The target is a metalloregulator ArsR/SmtB family transcription factor from Chromatiales, possibly one domain of it: MDLESHPFFHALSDPTRIRCLALLHAHGDLCVCDLTRALDQSQPKISRHLALLRDVGVVQARREGVWMHYHVNRELPAWAKGVLDVALPAFSATPQGRADQLAWADKAERCSPGEVND
The starting binder is an antibody Fv, heavy chain (HC) and light chain (LC), each numbered sequentially: VH: EVQLQQSGADLVKPGASVKLSCTASGFTFTDYDIHWVKQRPEQGLEWIGRIDPEDGGTKYDPKFQGKATITTDTSSNTAYLQLSSLTSEDTAVYYCASRDLAYDSGLDYWGQGTSVTVSS VL: DIQMTQSPASLSASVGETVTITCRASGNIADLLAWYQQKQGKSPQLLVYSNEPPEDGVPSRFSGSGSGTQYSLKINSLQPEDFGSYYCQHFARTPYTFGGGTKLEIK

Predicted complex (target, then binder):
Amino acid sequence: MDLESHPFFHALSDPTRIRCLALLHAHGDLCVCDLTRALDQSQPKISRHLALLRDVGVVQARREGVWMHYHVNRELPAWAKGVLDVALPAFSATPQGRADQLAWADKAERCSPGEVND
Amino acid sequence: EVQLQQSGADLVKPGASVKLSCTASGFTFTDYDIHWVKQRPEQGLEWIGRIDPEDGGTKYDPKFQGKATITTDTSSNTAYLQLSSLTSEDTAVYYCASRDLAYDSGLDYWGQGTSVTVSS
Amino acid sequence: DIQMTQSPASLSASVGETVTITCRASGNIADLLAWYQQKQGKSPQLLVYSNEPPEDGVPSRFSGSGSGTQYSLKINSLQPEDFGSYYCQHFARTPYTFGGGTKLEIK
């Protein structure tokens, strides 16, 4: 588990990845469906960015039903966790960060684990 | 410096299609969304849709679903707007504009507009 | 979808006056709102985004304010070159709709 700082910061240097991380950091385990809806982005784009974060080791993935779920890697070294704990709440307080939290909170559009809505 | 250069004016017949172009220079094309905006004569601005040049992902206003198709060619830094089944309601100036997603902005840069006239 | 209601639709004012244009969103847009000026025959120009100071090259007499669903563009000490149309636009979620516009005429 050798997370180097350069790949870690490179993984954070994207607006879409920061938005994904901010929601995951605030709300824990989320499905790709939730992220796609909240960020108003295409599912292929969101999935690609989540895969990039997973490949670096910033997030971990699990499958539940037909949906992939992601969460911040619980085994991050203390320095990396510290960076996320400072940076992501700061982003969530910006206008875009607040708008993302409002979009996530909309229960009517939240996907159910393992279910397919018509 | 950032510039968006649009294709020239077009006069078309009802029922035809037209494809407008918008070529970007002065920025990394994949750092920006490209938006298309319609303005009918002496009327306001209407958002048509946008495209992410990174993966071609699009979003449209429902009013333009089936009317407009937005595409890109990243090798030439060009975005396109195709309008199908033209009617007199499609007579308008069409703008492309860019939005810098890295720094959270409005539509920072605008093309000069392309006039489309649909004559019967 | 979030709809923008912009008022007034037209406005006449004298040079030196202060005017205010408003936009109301049908849902919370978290300050993700832009103001544009469009002069006759020209492309729109971004003036203010997210209530931040005006864009480079835009006079400091332009300012945005508001939060949640209610937003305003204020033009202090109106100048002859401020004649034109003004539009708001939100970026909370697609479609990124514009307000209906305000035509500003200077007496």

The site is mostly helical. Target residues Pro15, Arg19, Lys45, Arg48, His49, Phe91, Pro95, Gln96, Arg98, Ala99, Leu102 and Ala103 lie in helices, while Asp40, Gln41, Ser42 and Asp106 lie in loops. In the starting model, CDR-H2 handles the charged part: HC Asp52 pairs with target Lys45, HC Glu54 with Arg48 and HC Lys59 with Asp40, while the HC Arg50 side chain hydrogen-bonds to the Asp40 backbone. CDR-L1 covers the Pro95 to Leu102 helix, with LC Asp31 salt-bridged to Arg98. Nothing here has been measured: the structures are modelled, and every verdict on binding comes from a model's score for the interface.

The first variant is LC threonine 94 to tyrosine, in CDR-L3. Thr94 is packed against target Asp40 and hydrogen-bonds to it through both backbone and side chain. The variant is predicted to bind much worse, so the start stays the running best. The model no longer places Tyr94 confidently; the likely problem is bulk, a large ring where a small side chain sat.

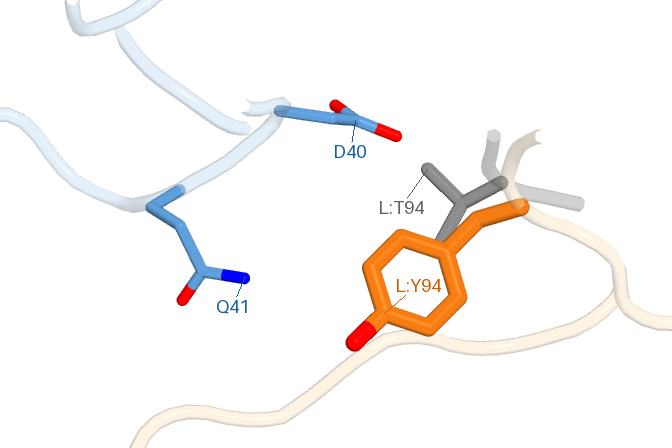
Close-up of LC threonine 94 to tyrosine, old side chain gray and new one orange, with target Asp40 and Gln41 in blue. In every panel, a dashed line is a polar contact in that particular model; some don't hold up in repeat predictions, and the text doesn't count them.

Next come two replacements together: HC alanine 102 to threonine in CDR-H3, where Ala102 only grazes target Pro15, and LC aspartate 31 to tyrosine in CDR-L1, where Asp31 lies on Pro95 and salt-bridges Arg98. The pair is predicted to bind much worse and is dropped. Neither new residue gets a trustworthy position. Losing the negative charge facing Arg98 is a plausible cause, but the pair can't be separated.

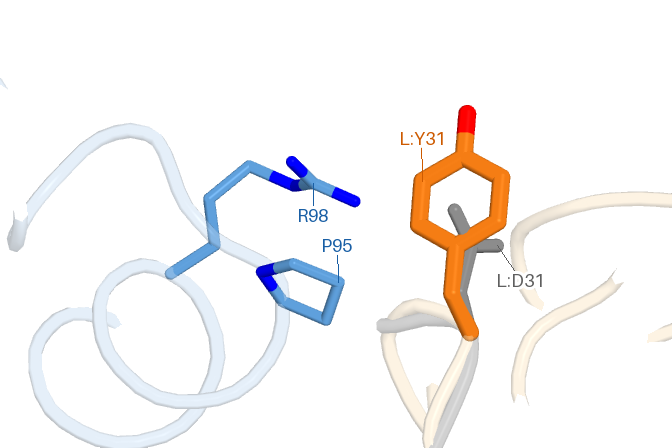
Close-up of LC aspartate 31 to tyrosine, laid onto the earlier design's pose, with target Pro95 and Arg98.

HC glutamate 54 to glutamine is a single replacement in CDR-H2. Glu54 packs against target Arg48 and forms a salt bridge with it. This variant, too, is predicted to bind much worse, and the start remains the running best. Glutamine is nearly the same size but uncharged, so the lost charge is the likely reason; the model finds no dependable pose for it.

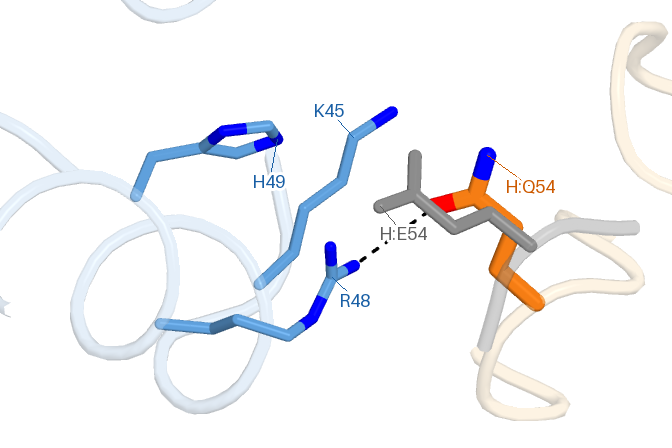
Close-up of HC glutamate 54 to glutamine, with target Lys45, Arg48 and His49.

Now HC leucine 101 to glutamate, in CDR-H3, with LC arginine 93 to serine, in CDR-L3. Leu101 makes only slight contact with target Pro15; Arg93 salt-bridges Glu109. The variant is predicted to bind about as well as the running best, and isn't carried forward. Glu101 picks up a salt bridge with Lys45 and HC Tyr103 a hydrogen bond with Gln41, while Ser93 merely brushes Asp40 and LC Asp31 loses its packing on Pro95. Gains and losses may simply offset each other.

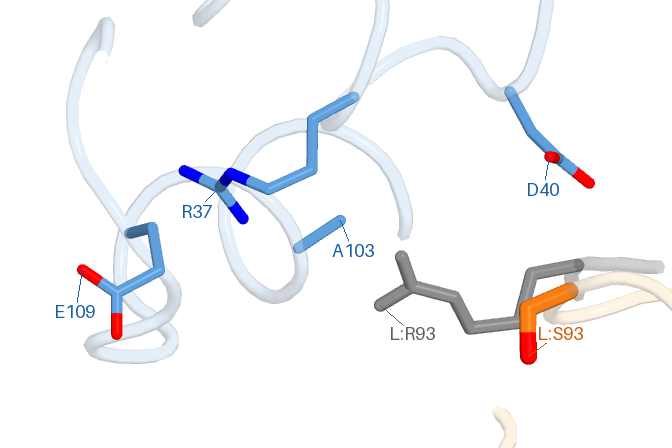
Close-up of LC arginine 93 to serine, with target Arg37, Asp40, Ala103 and Glu109.

LC phenylalanine 91 to tyrosine, also in CDR-L3, changes a residue with no steady target contact. It is predicted to bind much better and becomes the running best. The contacts don't explain why: Tyr91 doesn't steadily touch the target either, and some packing by HC Glu54, LC Leu32 and LC Thr94 is lost.

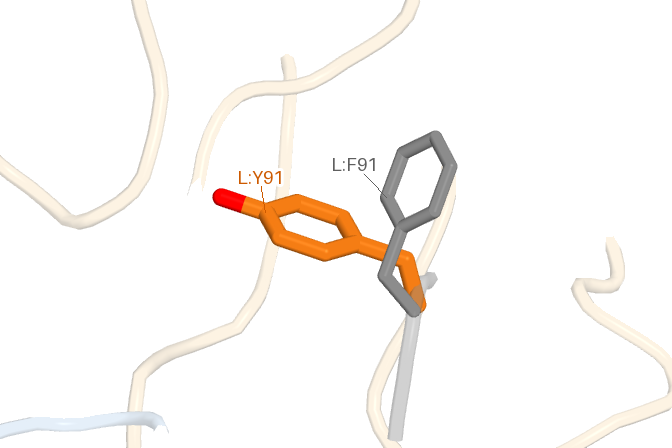
Close-up of LC phenylalanine 91 to tyrosine, with no target residue close enough to be drawn.

On that background, three replacements to tyrosine go in at once: HC aspartate 52, salt-bridged to target Lys45; HC aspartate 104 in CDR-H3, packed on Gln96; and LC threonine 94, still hydrogen-bonded to Asp40. The trio is predicted to bind much worse, and the Tyr91 design stands. None of the three is placed reliably. Swapping two acids and a small residue for large neutral rings probably costs both charge pairing and fit, though no single change can be blamed.

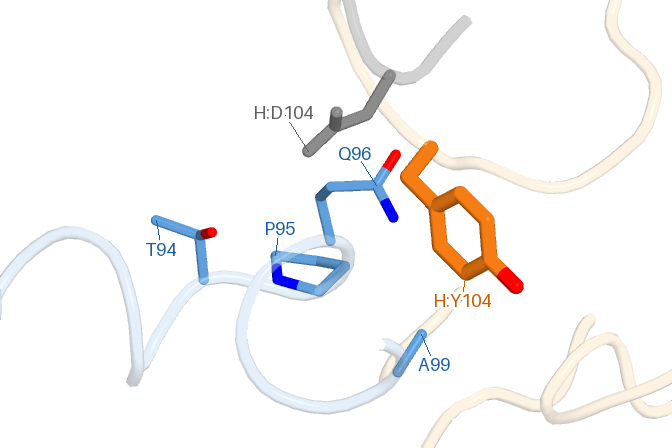
Close-up of HC aspartate 104 to tyrosine, with target Thr94, Pro95, Gln96 and Ala99.

Another trio: HC alanine 102 to leucine, LC alanine 30 to asparagine, and LC serine 50 to phenylalanine. Ala102 grazes target Pro15, Ala30 packs on Arg98 and Ala99, and Ser50, in CDR-L2, lightly meets Pro95. Together they are predicted to bind much worse and are not kept. The model loses confidence in all three positions. Each new side chain is larger than the old, so crowding is possible, but which one matters is unknown.

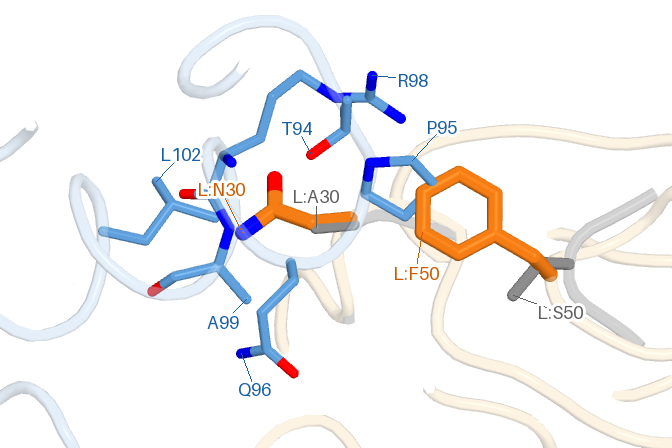
Close-up of LC alanine 30 to asparagine and serine 50 to phenylalanine, laid onto the earlier design's pose, with target Thr94, Pro95, Gln96, Arg98, Ala99 and Leu102.

Then HC arginine 50 to serine, LC aspartate 31 to isoleucine and LC arginine 93 to tyrosine. In the running best Arg50 has only light contact with target Asp40 and Gln41, Asp31 holds Arg98 and packs on Pro95, and Arg93 skims Asp40. This variant is predicted to bind much worse; the running best is unchanged. No replacement has a confident pose. All three remove a charge, and the lost Asp31–Arg98 pair is the clearest candidate, not a proven one.

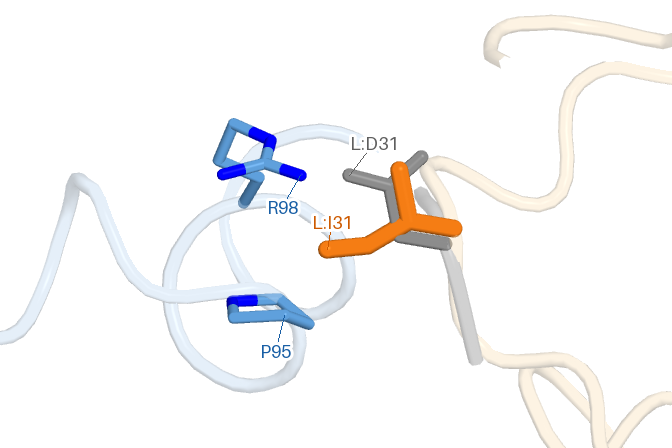
Close-up of LC aspartate 31 to isoleucine, laid onto the earlier design's pose, with target Pro95 and Arg98.

The next variant pairs HC glycine 57 to aspartate, in CDR-H2, where Gly57 has no steady target contact, with HC alanine 102 to tyrosine, where Ala102 only just reaches target Pro15. It is predicted to bind better, and both replacements join the running best. Asp57 now packs on Ser42 and Tyr102 on Pro15. Extra contact from larger side chains is a reasonable explanation, with the credit shared.

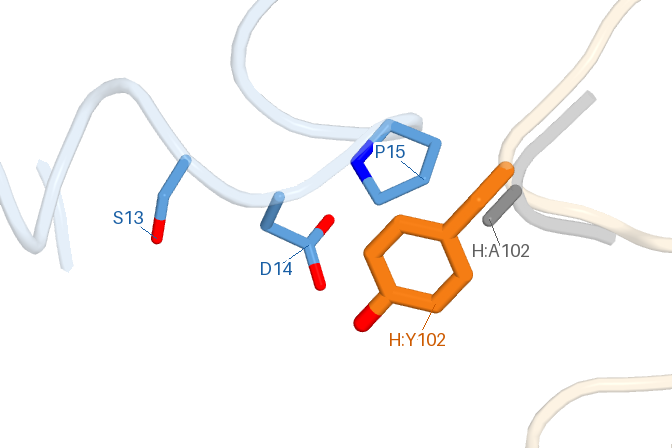
Close-up of HC alanine 102 to tyrosine, with target Ser13, Asp14 and Pro15.

HC tyrosine 102 to valine is tried with LC aspartate 31 to asparagine. Tyr102 packs on target Pro15; Asp31 packs on Pro95 and salt-bridges Arg98. The pair is predicted to bind much worse and is left out. Neither residue is confidently placed. Valine offers less surface than tyrosine, and asparagine lacks aspartate's charge; either could contribute.

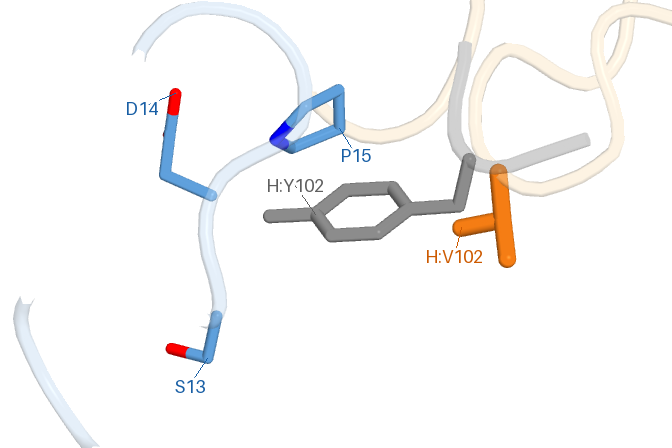
Close-up of HC tyrosine 102 to valine, laid onto the earlier design's pose, with target Ser13, Asp14 and Pro15.

Three more go in together: HC glutamate 54 to isoleucine, HC aspartate 55 to glutamate and LC leucine 32 to alanine. In the running best Glu54 salt-bridges target Lys45 and Arg48 and hydrogen-bonds to His49, Asp55 hydrogen-bonds to Ser42, and Leu32 packs on Pro95 and Gln96. The variant is predicted to bind much worse and goes no further. All three poses become unreliable. An uncharged isoleucine facing Lys45 and Arg48 is a likely contributor.

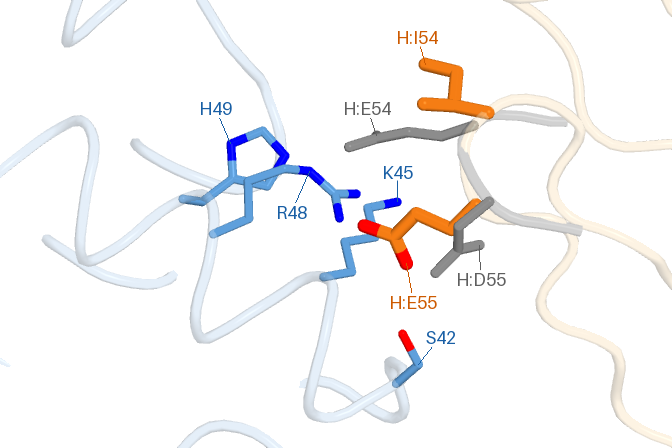
Close-up of HC glutamate 54 to isoleucine and aspartate 55 to glutamate, laid onto the earlier design's pose, with target Ser42, Lys45, Arg48 and His49.

HC aspartate 52 to asparagine comes with LC serine 50 to alanine and LC threonine 94 to isoleucine. Asp52 salt-bridges target Lys45, Ser50 slightly touches Pro95, and Thr94 hydrogen-bonds to Asp40. Again the prediction is much worse binding, and the running best holds. The model commits to no pose for the new residues. Asparagine can't supply the charge for Lys45, and isoleucine has no hydroxyl to offer Asp40, so either loss may matter.

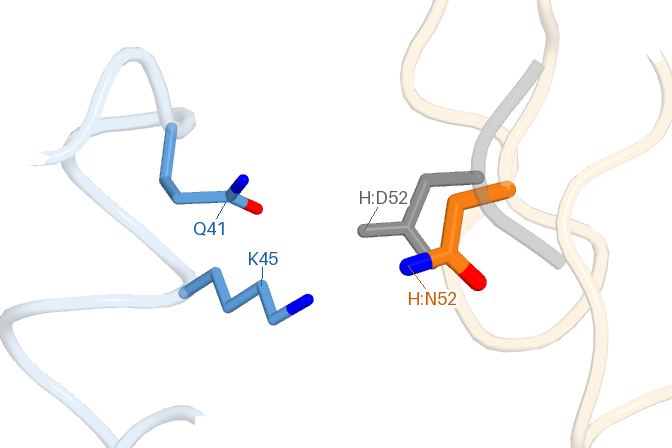
Close-up of HC aspartate 52 to asparagine, laid onto the earlier design's pose, with target Gln41 and Lys45.

HC glutamate 54 to aspartate keeps the charge but shortens the side chain that meets target Lys45, Arg48 and His49. With it come LC leucine 32 to phenylalanine, at the Pro95 and Gln96 contact, and LC serine 50 to arginine, beside Pro95. The trio is predicted to bind much worse and is discarded. No new side chain is placed with confidence. Aspartate's shorter reach may hurt, but the two light-chain changes are equally open to suspicion.

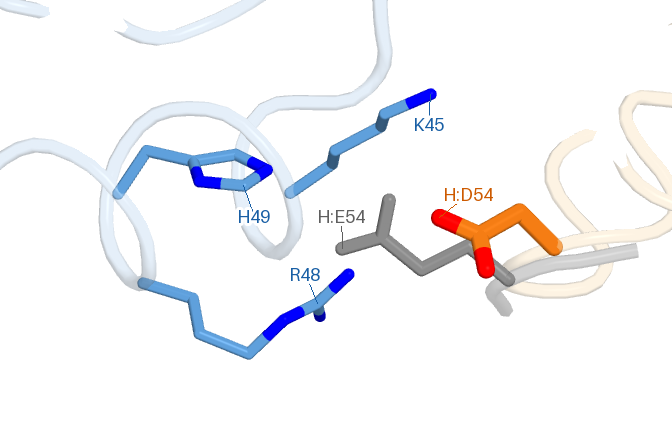
Close-up of HC glutamate 54 to aspartate, with target Lys45, Arg48 and His49.

LC leucine 32 to asparagine is tested alone; Leu32 packs on target Pro95 and Gln96. It is predicted to bind worse, though not drastically, and isn't adopted. The Asn32 side chain hydrogen-bonds to the Pro95 backbone and still packs on Pro95, and LC Arg93 gains a salt bridge with Asp106, but packing on Gln96 and that of LC Ala30 on Ala99 disappear. The lost nonpolar contact may outweigh the polar gains here.

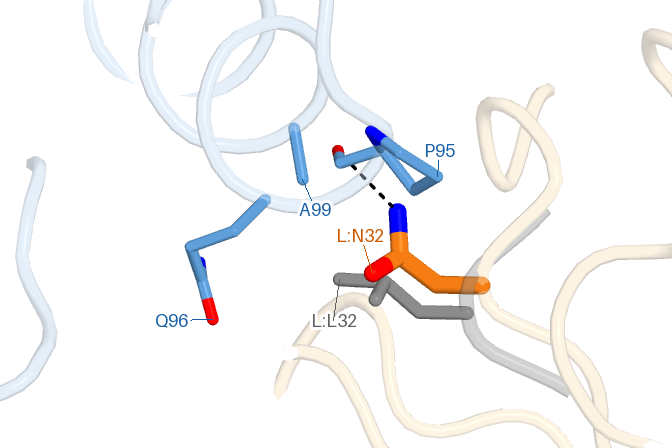
Close-up of LC leucine 32 to asparagine, with target Pro95, Gln96 and Ala99.

HC aspartate 52 to glutamine, HC aspartate 55 to tyrosine and LC leucine 32 to phenylalanine form the next variant. The old residues salt-bridge target Lys45, hydrogen-bond to Ser42, and pack on Pro95 and Gln96, respectively. It is predicted to bind much worse, leaving the running best alone. Confidence in all three positions vanishes. Two acids are gone from beside a basic patch, which probably hurts, though Phe32 may share the blame.

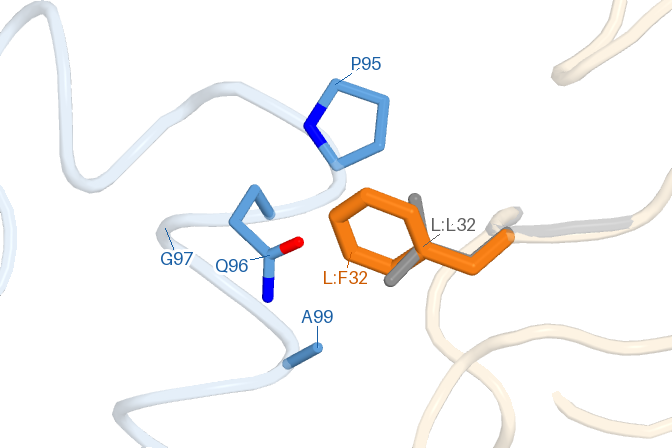
Close-up of LC leucine 32 to phenylalanine, laid onto the earlier design's pose, with target Pro95, Gln96, Gly97 and Ala99.

Two replacements to phenylalanine follow: HC glutamate 54, which engages target Lys45, Arg48 and His49, and LC alanine 30, which packs on Arg98 and Ala99. The pair is predicted to bind much worse and is rejected. Neither phenylalanine settles into a credible pose. One removes a charge and the other adds bulk; the data can't divide the penalty.

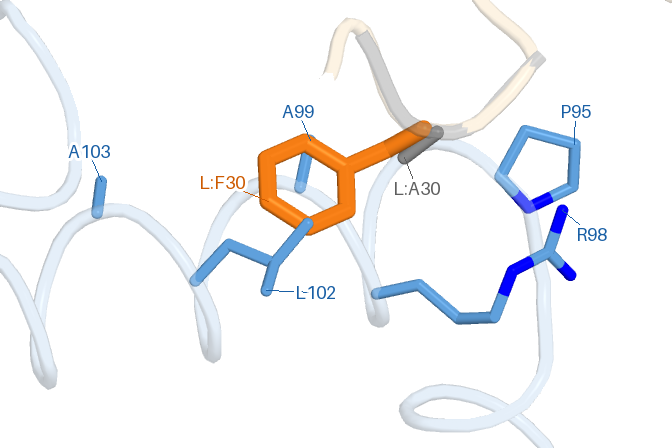
Close-up of LC alanine 30 to phenylalanine, laid onto the earlier design's pose, with target Pro95, Arg98, Ala99, Leu102 and Ala103.

HC aspartate 104 to methionine is combined with LC leucine 32 to asparagine and LC tyrosine 91 to phenylalanine. Asp104 packs on target Gln96 and hydrogen-bonds to its backbone, Leu32 packs on Pro95 and Gln96, and Tyr91 has no steady contact. The variant is predicted to bind better, and all three replacements enter the running best. Met104 packs on Pro15, Arg19, Phe91 and Gln96; Asn32 hydrogen-bonds to the Pro95 backbone and packs on Pro95; HC Arg50 regains its hydrogen bond to the Asp40 backbone, while LC Ala30 loses Ala99. Broader nonpolar contact from Met104 is the likeliest help, but the three aren't isolated.

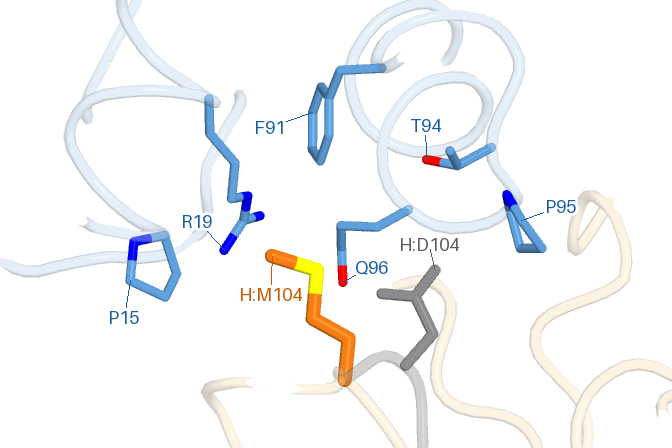
Close-up of HC aspartate 104 to methionine, with target Pro15, Arg19, Phe91, Thr94, Pro95 and Gln96.

That was the last variant, and its design is the overall best, predicted to bind much better than the start. It carries HC Asp57, Tyr102 and Met104 and LC Asn32, with LC 91 back to the original phenylalanine: VH: EVQLQQSGADLVKPGASVKLSCTASGFTFTDYDIHWVKQRPEQGLEWIGRIDPEDGDTKYDPKFQGKATITTDTSSNTAYLQLSSLTSEDTAVYYCASRDLYYMSGLDYWGQGTSVTVSS VL: DIQMTQSPASLSASVGETVTITCRASGNIADNLAWYQQKQGKSPQLLVYSNEPPEDGVPSRFSGSGSGTQYSLKINSLQPEDFGSYYCQHFARTPYTFGGGTKLEIK

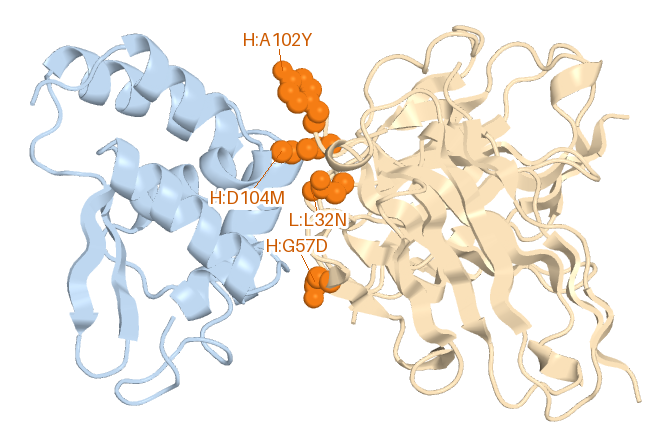
The whole final complex, target pale blue and binder pale orange, with the side chains that differ from the start as orange spheres.

So what does this target want? The predictions favor acids in CDR-H2 against the basic patch. HC Glu54 has the firmest case: glutamine alone is predicted to be much worse, and aspartate, isoleucine and phenylalanine all appear in poorly predicted groups. Keep HC Asp52 for Lys45 and LC Asp31 for Arg98 as well; every neutral substitute tried there fares badly, though always in company. HC Lys59 suits target Asp40 and was never varied.

Beside Asp40, LC 94 favors a small hydroxyl residue: tyrosine does badly even alone, and isoleucine does badly within a group. LC 30 probably wants to stay small, since asparagine and phenylalanine both sit in failing combinations.

Around Pro15 and Phe91, CDR-H3 appears to welcome nonpolar reach. Met104 supplies it in the final model, where Tyr102 no longer shows a steady contact of its own. Tyrosine at 104 fares badly in a trio, so size alone isn't the answer.

LC 32 depends on context: asparagine is predicted to be worse alone, yet belongs to the best design. LC 91 is no clearer, as tyrosine helps in one background and phenylalanine returns in a better-predicted group. Above all, avoid neutralizing the acids that face Lys45, Arg48 and Arg98, and avoid crowding LC 94.